Scientist: How does a nanobody grip a site crowded with carboxylates, which are costly to pull out of water, yet interspersed with hydrophobic side chains?

The target is a putative pre-16S rRNA nuclease from Gammaproteobacteria: MNNYFLLGIDYGQKKSGLAIGQSITKSCRPLKIIYNNLLDEIEATVLEWDIKIIIIGYPEYKKEGKIQKKIKLLSEEIKTRINNQIKIILHNEALTSEMAKSKFKEMRNKGLTKKKLSDYDDISASIILQSWVNENIID

The starting nanobody is: DVQLVESGGGVVQPGGSLRLSCVASGYPVSSLAFGWYRQAPGKEREKVAHILHSGKTYYADSAKGRFTISRDESKNTVYLQMNSLRPEDTAAYYCRALRFRPVRRYWGQGTLVTVSS

Predicted starting complex, target first:
């Protein structure tokens, strides 16, 4: 019934990961790693795929710090740039970094990627997105 | 290299209509996303409407029901039909194209719309 695409973001100061998911299949995959012009790349991805929901990983560690403020700022910048009926959700990413490293090592062992170990941000974004999809999109 | 040329601006009375055109060259319009933006004096530029490469359209609340974005692939042109114009629609109107691979944004030079009695 409601077939739409979702975007997952693992925000970082030097680089960020993007992932894409589909509501009907509930399948999420890494899309790309962004080193420069993050807001431009997000806008392009939203328009290319007609994204309806953006999930941004949010470290709910303890006291709000510098990274959390930047993620909230990013959320506001996206709303300003796109001005769609787009929904932006900050999703707890506890332990997703270790899961991304583990999944990346598994993929290299199976020959599924030639990426260096340091290039797992898009995998991390896919784990964040998959976590939210599993919890919130019910058949 | 994408080049965009807007036309169709002018002076119109409240309640009137105008159709803006954005002729693209260098790339098929069906492979790009297009948007119309406007900037009134002393205000920030704002999106009015956009059309995805799939043909699906979206509108700002201020434009819904009055404006229609469309494209004609045979003329490689994107249009903004503006009906029931109001004085607050007075602005410079800009066409923007977005290419996805690689991500590139292209702007026209703009066309002026003045709504006044």
């Amino acid at each position: 019934m409601n077939n739409y695409f979702l975007l997952g973001i693992d925000y970082g100061q030097k680089k960020s990961g993007l992932a894409i998911g589909q509501s009907i299949t509930k399948s999420c995959r890494p899309l790309k790693i962004i080193y420069n012009n993050l807001l431009d790349e997000i806008e392009a991805t939203v328009l290319e795929w007609d994204i309806k929901i953006i999930i941004i990983g949010y470290p709910e560690y303890k006291k709000e710090g510098k990274i959390q403020k930047k993620i909230k700022l990013l959320s506001e910048e996206i709303k300003t740039r796109i001005n769609n009926q787009i929904k932006i959700i900050l999703h707890n990413e506890a332990l997703t970094s270790e899961m991304a490293k583990s999944k990346f090592k598994e993929m290299r062992n199976k020959g599924l990627t030639k990426k260096k170990l340091s290039d797992y941000d898009d995998i991390s974004a896919s784990i964040i997105l998959q976590s939210w999809v599993n919890e919130n999109i019910i058949d | 290299d994408v080049q965009l040329v807007e036309s169709g601006g002018g002076v119109v009375q409240p309640g009137g209509s105008l159709r803006l055109s954005c002729v693209a060259s260098g790339y098929p319009v069906s492979s790009l996303a297009f948007g119309w933006y406007r900037q009134a004096p002393g205000k920030e530029r704002e999106k009015v409407a956009h059309i995805l490469h799939s043909g699906k359209t979206y509108y700002a609340d201020s434009a819904k029901g009055r404006f229609t974005i469309s494209r004609d692939e045979s003329k490689n042109t994107v249009y903004l039909q503006m009906n029931s114009l109001r004085p607050e629609d007075t602005a410079a109107y800009y066409c923007r194209a977005l290419r996805f691979r690689p991500v590139r944004r292209y702007w026209g030079q703009g066309t002026l719309v003045t709504v006044s009695s």

Colleague: At the outset, its CDR3 lies along a target helix bearing Glu43, Ala44, Leu47 and Glu48, while CDR2 reaches the following loop at Asp50. Numbering is sequential along each chain, not an antibody scheme. All the complexes are models, and the binding outcomes are predicted from them rather than measured.

Scientist: What do the binder mutations Phe100Tyr and Val103Met do?

Colleague: Predicted affinity is lower. Both CDR3 residues originally rest against target Ala44, but the variant binds in another orientation. Tyr100 hydrogen-bonds to target Glu43 and Asn83, and Met103 also meets Asn83. These contacts apparently fail to replace the original fit.

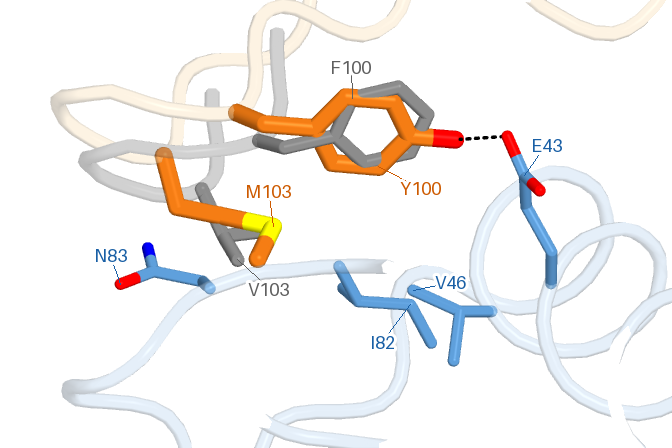
Phe100Tyr and Val103Met near target Glu43, Ile82 and Asn83, with the old binder laid onto the new pose, old side chains gray, new ones orange and target residues blue. Dashes in these pictures mark polar contacts in a single prediction; the description keeps to bonds found in a majority of the models.

Scientist: Back on the starting design, what about Tyr58Phe with Phe100Leu?

Colleague: Computed binding goes down sharply. Tyr58 in CDR2 hydrogen-bonds to target Asp50 and Lys52, while Phe100 covers target Ala44, Leu47 and Glu48. Losing a hydroxyl and a broad ring could weaken both patches, but the variant has no reliable pose to confirm that.

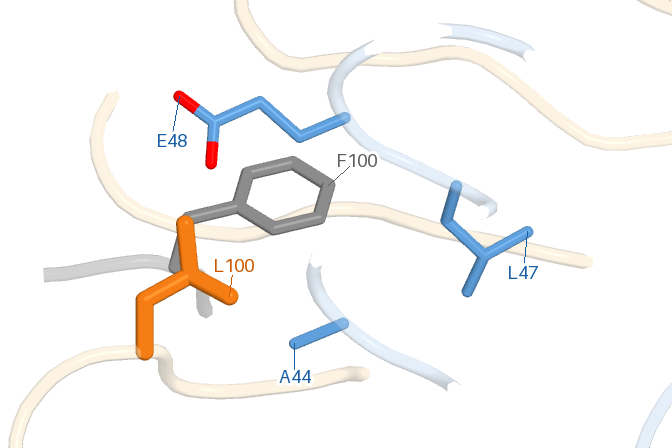
Phe100Leu beside target Ala44, Leu47 and Glu48.

Scientist: And His53Tyr with Lys56Tyr, in CDR2?

Colleague: That pair comes out far behind in the prediction. It replaces a histidine lying against target Glu48 and a lysine salt-bridged to target Asp50. Where the tyrosines settle is uncertain, so their contacts offer no explanation.

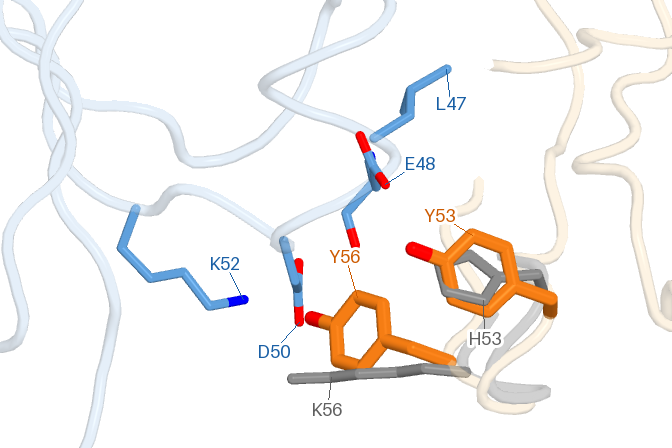
His53Tyr and Lys56Tyr laid onto the earlier pose, near target Glu48, Asp50 and Lys52.

Scientist: How do Val103Ile and Arg105Pro fare in CDR3?

Colleague: They are expected to reduce affinity greatly. Ile103 keeps valine's contacts with target Glu41 and Ala44, whereas Pro105 gives up arginine's salt bridges to target Asp40 and Glu43. Lost charge pairing is the likelier cause, though proline may also distort the loop.

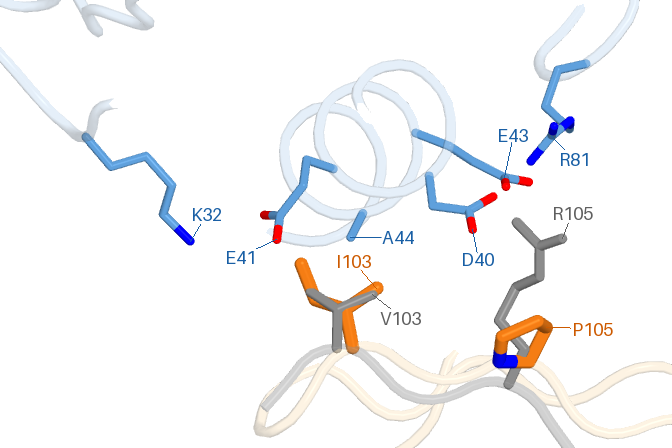
Val103Ile and Arg105Pro with target Asp40, Glu41, Glu43 and Ala44.

Scientist: What follows from Tyr58Trp and Arg101Tyr?

Colleague: This step is predicted to destabilize the complex severely. It removes the hydroxyl of Tyr58 and the charge that pairs Arg101, in CDR3, with target Glu48. Either loss could matter, but the variant cannot be placed with confidence.

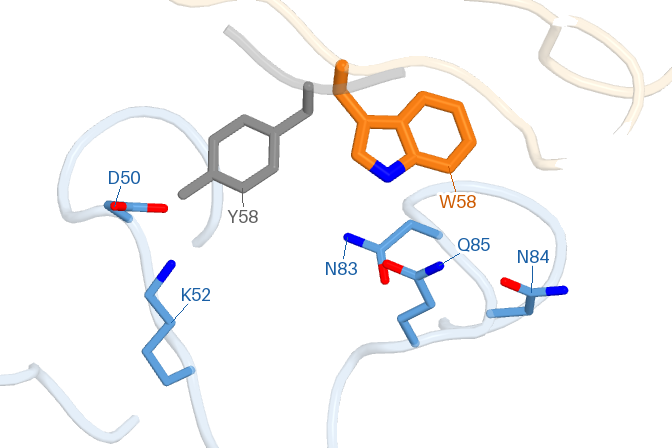
Tyr58Trp near target Asp50, Lys52 and Asn83.

Scientist: What about His50Glu and Tyr58Thr, both in CDR2?

Colleague: Computed binding goes down. The binder's Glu50 touches target Leu47 as histidine does, but brings negative charge near target Glu43. Thr58, perhaps too short, loses tyrosine's hydrogen bonds, and binder Leu52 slips off target Asp50. The starting design remains the current lead.

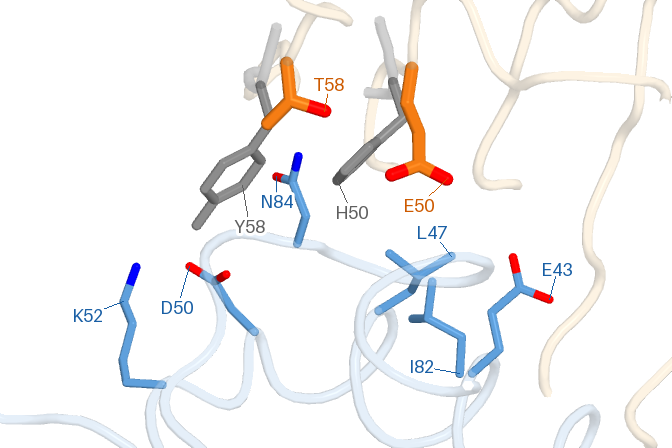
His50Glu and Tyr58Thr with target Glu43, Leu47, Asp50 and Lys52.

Scientist: And His50Glu with Leu98Met?

Colleague: Predicted affinity is higher, making this the current lead. Glu50 retains contact with target Leu47. In CDR3, Met98 keeps leucine's contacts with target Ala44 and Leu47 and also reaches Glu43. Its longer, flexible chain may fit the helix better, although neither mutation is tested alone.

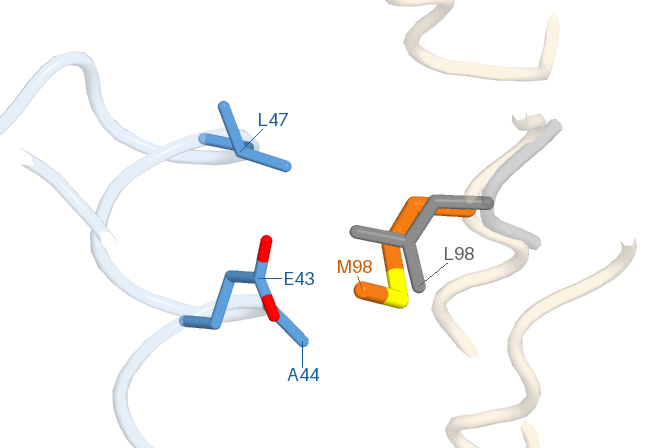
Leu98Met beside target Glu43, Ala44 and Leu47.

Scientist: From there, what do Tyr58Phe and Phe100Tyr do?

Colleague: The variant falls far behind in the prediction. Tyr100 covers the same helix residues as phenylalanine, but Phe58 loses the hydrogen bonds to target Asp50 and Lys52 and finds no lasting contact. That suggests the hydroxyl of Tyr58 matters in this design.

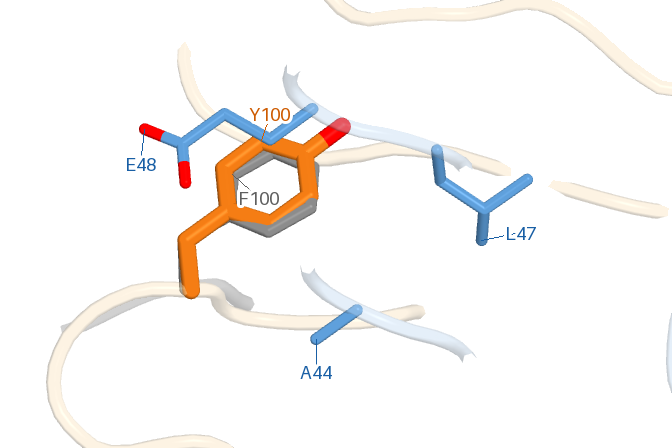
Phe100Tyr beside target Ala44, Leu47 and Glu48.

Scientist: How about Leu52Trp and His53Arg in CDR2?

Colleague: They are expected to enhance affinity, and both join the current lead. The larger Trp52 keeps leucine's contacts with target Leu47 and Asp50 and adds Val46. Where histidine simply rests on target Glu48, Arg53 forms a salt bridge, and its backbone hydrogen-bonds to that of Leu47. Binder Ser54 now hydrogen-bonds to target Asp50, while binder Lys56 and Tyr58 lose their polar links to it. Wider packing and complementary charge plausibly share the credit.

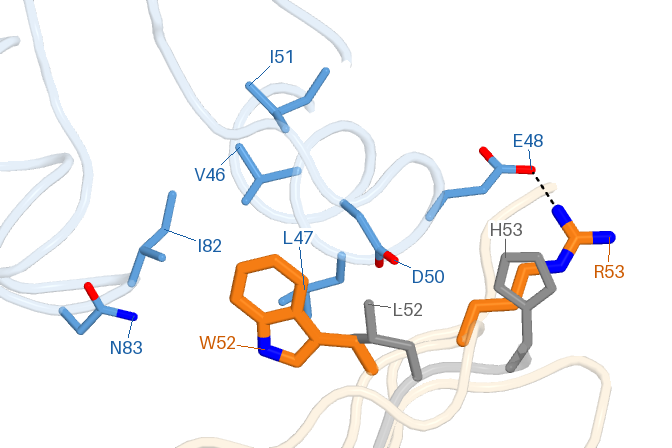
Leu52Trp and His53Arg with target Val46, Leu47, Glu48 and Asp50.

Scientist: What happens with Arg53Thr and Phe100Leu?

Colleague: Predicted affinity is much lower. Thr53 loses arginine's hold on target Leu47 and Glu48, while Leu100 and the binder's Glu50 also lose touch with Leu47. The smaller side chains seem to leave the helix poorly covered.

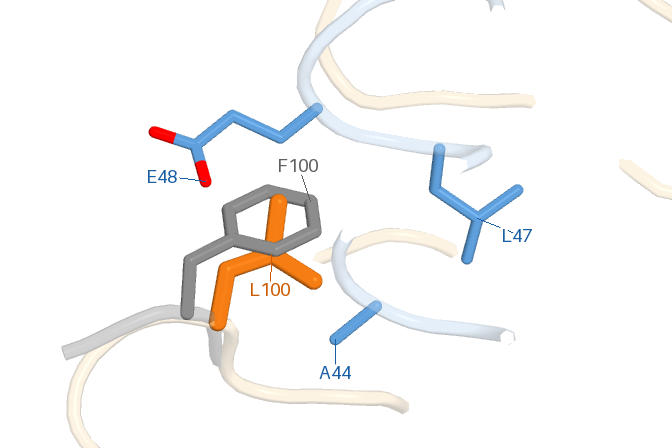
Phe100Leu near target Ala44, Leu47 and Glu48.

Scientist: And Glu50Val with Arg101His?

Colleague: Computed binding drops steeply. Valine removes a negative charge near target Glu43, which might seem helpful, but a mostly neutral histidine is unlikely to preserve arginine's salt bridge to target Glu48. Without a dependable pose, that reading is tentative.

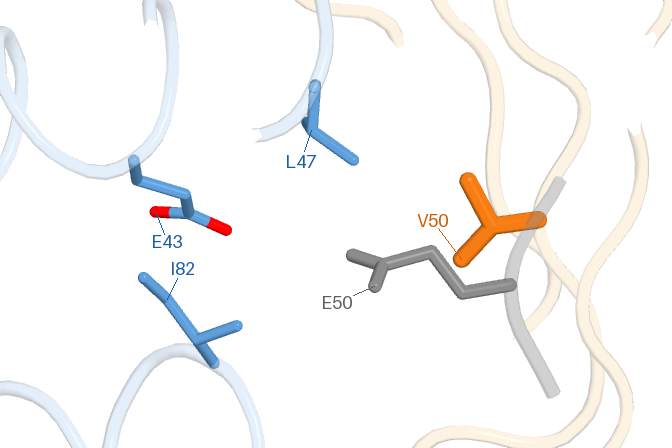
Glu50Val near target Glu43, Leu47 and Ile82.

Scientist: What do Met98Tyr and Phe100Tyr bring?

Colleague: They are predicted to destabilize the complex greatly. Met98 and Phe100 share the hydrophobic patch at target Ala44 and Leu47. Two tyrosines may be too bulky or polar there, though the model gives no trustworthy placement.

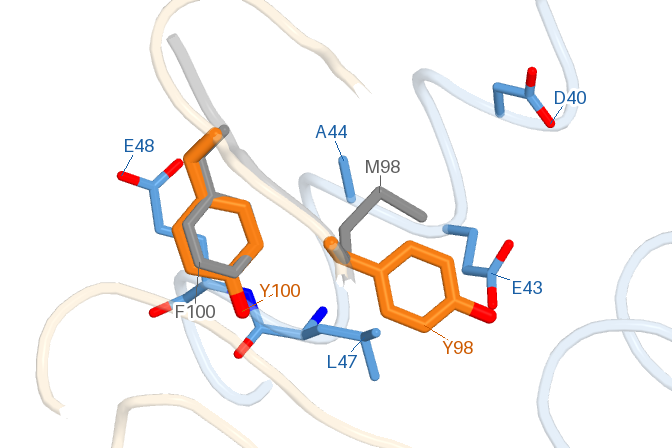
Met98Tyr and Phe100Tyr laid onto the earlier pose, near target Glu43, Ala44 and Leu47.

Scientist: What about Ser54Leu and Lys56Ser in CDR2?

Colleague: Computed binding goes up, and both are carried forward. Ser54 offers a hydrogen bond to target Asp50, whereas Leu54 bonds to it through the backbone and nestles against target Phe5 and Trp49. Lys56 by now only grazes Asp50, but Ser56 engages it through both hydroxyl and backbone. The backbones of binder Arg53 and Gly55 join in, probably compensating the carboxylate for the water it loses.

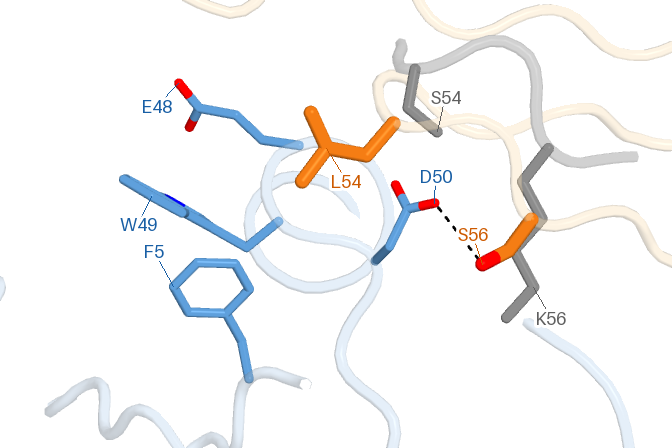
Ser54Leu and Lys56Ser with target Phe5, Trp49 and Asp50.

Scientist: How do Arg53Thr and Ser56Asp compare with that current lead?

Colleague: They come out far behind in the prediction. Thr53 shortens a side chain lying on target Glu48, and Asp56 puts a carboxylate where serine hydrogen-bonds to target Asp50. Repulsion is plausible, but no convincing pose emerges to show it.

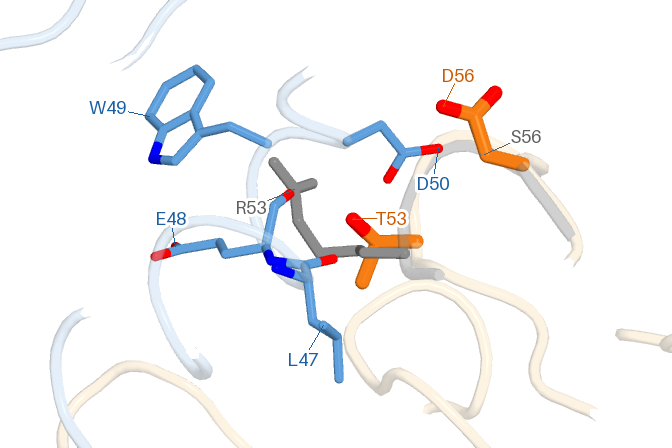
Arg53Thr and Ser56Asp laid onto the earlier pose, near target Glu48 and Asp50.

Scientist: And Leu54Asn with Ser56Gly?

Colleague: This step is expected to reduce affinity substantially. Asn54 gains a hydrogen bond to the backbone of target Glu48 but abandons Phe5 and Trp49. Gly56 keeps only its backbone bond to target Asp50, and binder Arg53 loses its own. The loop's side chains appear to matter alongside its backbone.

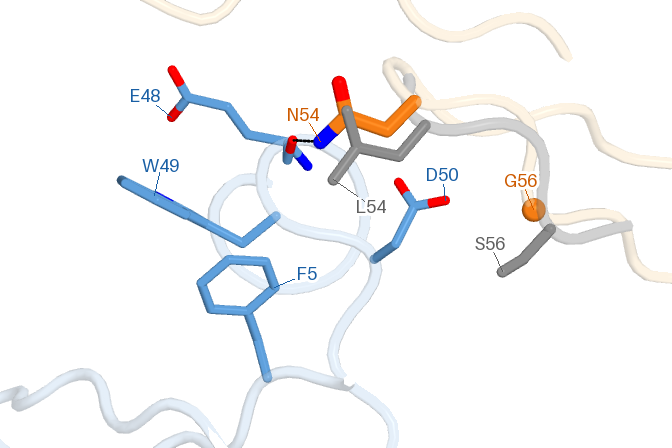
Leu54Asn and Ser56Gly with target Phe5, Glu48, Trp49 and Asp50.

Scientist: Which design is best overall?

Colleague: The one combining His50Glu, Leu52Trp, His53Arg, Ser54Leu, Lys56Ser and Leu98Met. Its predicted affinity is far higher than the starting design's, and its interface is modeled with confidence.

Its sequence is: DVQLVESGGGVVQPGGSLRLSCVASGYPVSSLAFGWYRQAPGKEREKVAEIWRLGSTYYADSAKGRFTISRDESKNTVYLQMNSLRPEDTAAYYCRAMRFRPVRRYWGQGTLVTVSS

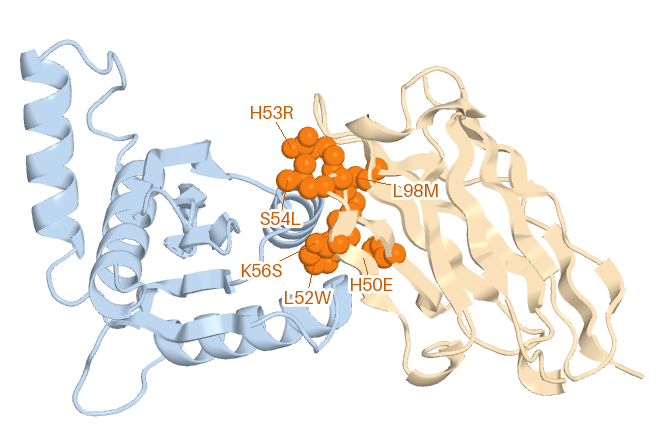
The final complex, with the target pale blue, the binder pale orange and side chains that differ from the start as orange spheres.

Scientist: So what does this target want from a binder?

Colleague: The predictions favor hydrophobic cover bordered by partners for the acids. On the binder, Trp52, Met98 and Phe100 surround target Leu47, while Leu54 covers target Phe5 and Trp49. Binder Arg96 and Arg105 pair with target Glu43, and binder Arg101 and Arg53 meet target Glu48. Target Asp50 is held by the CDR2 backbone and the small, polar Ser56. Binder Tyr58, finally resting on target Asn83 and Gln85, looks worth keeping, since every variant replacing it falls behind.

Because the mutations come in pairs, individual roles remain inferences. Still, the predictions argue against removing interface arginines, swapping Phe100 for leucine or tyrosine, making binder position 54 polar, or putting an acid or glycine at position 56.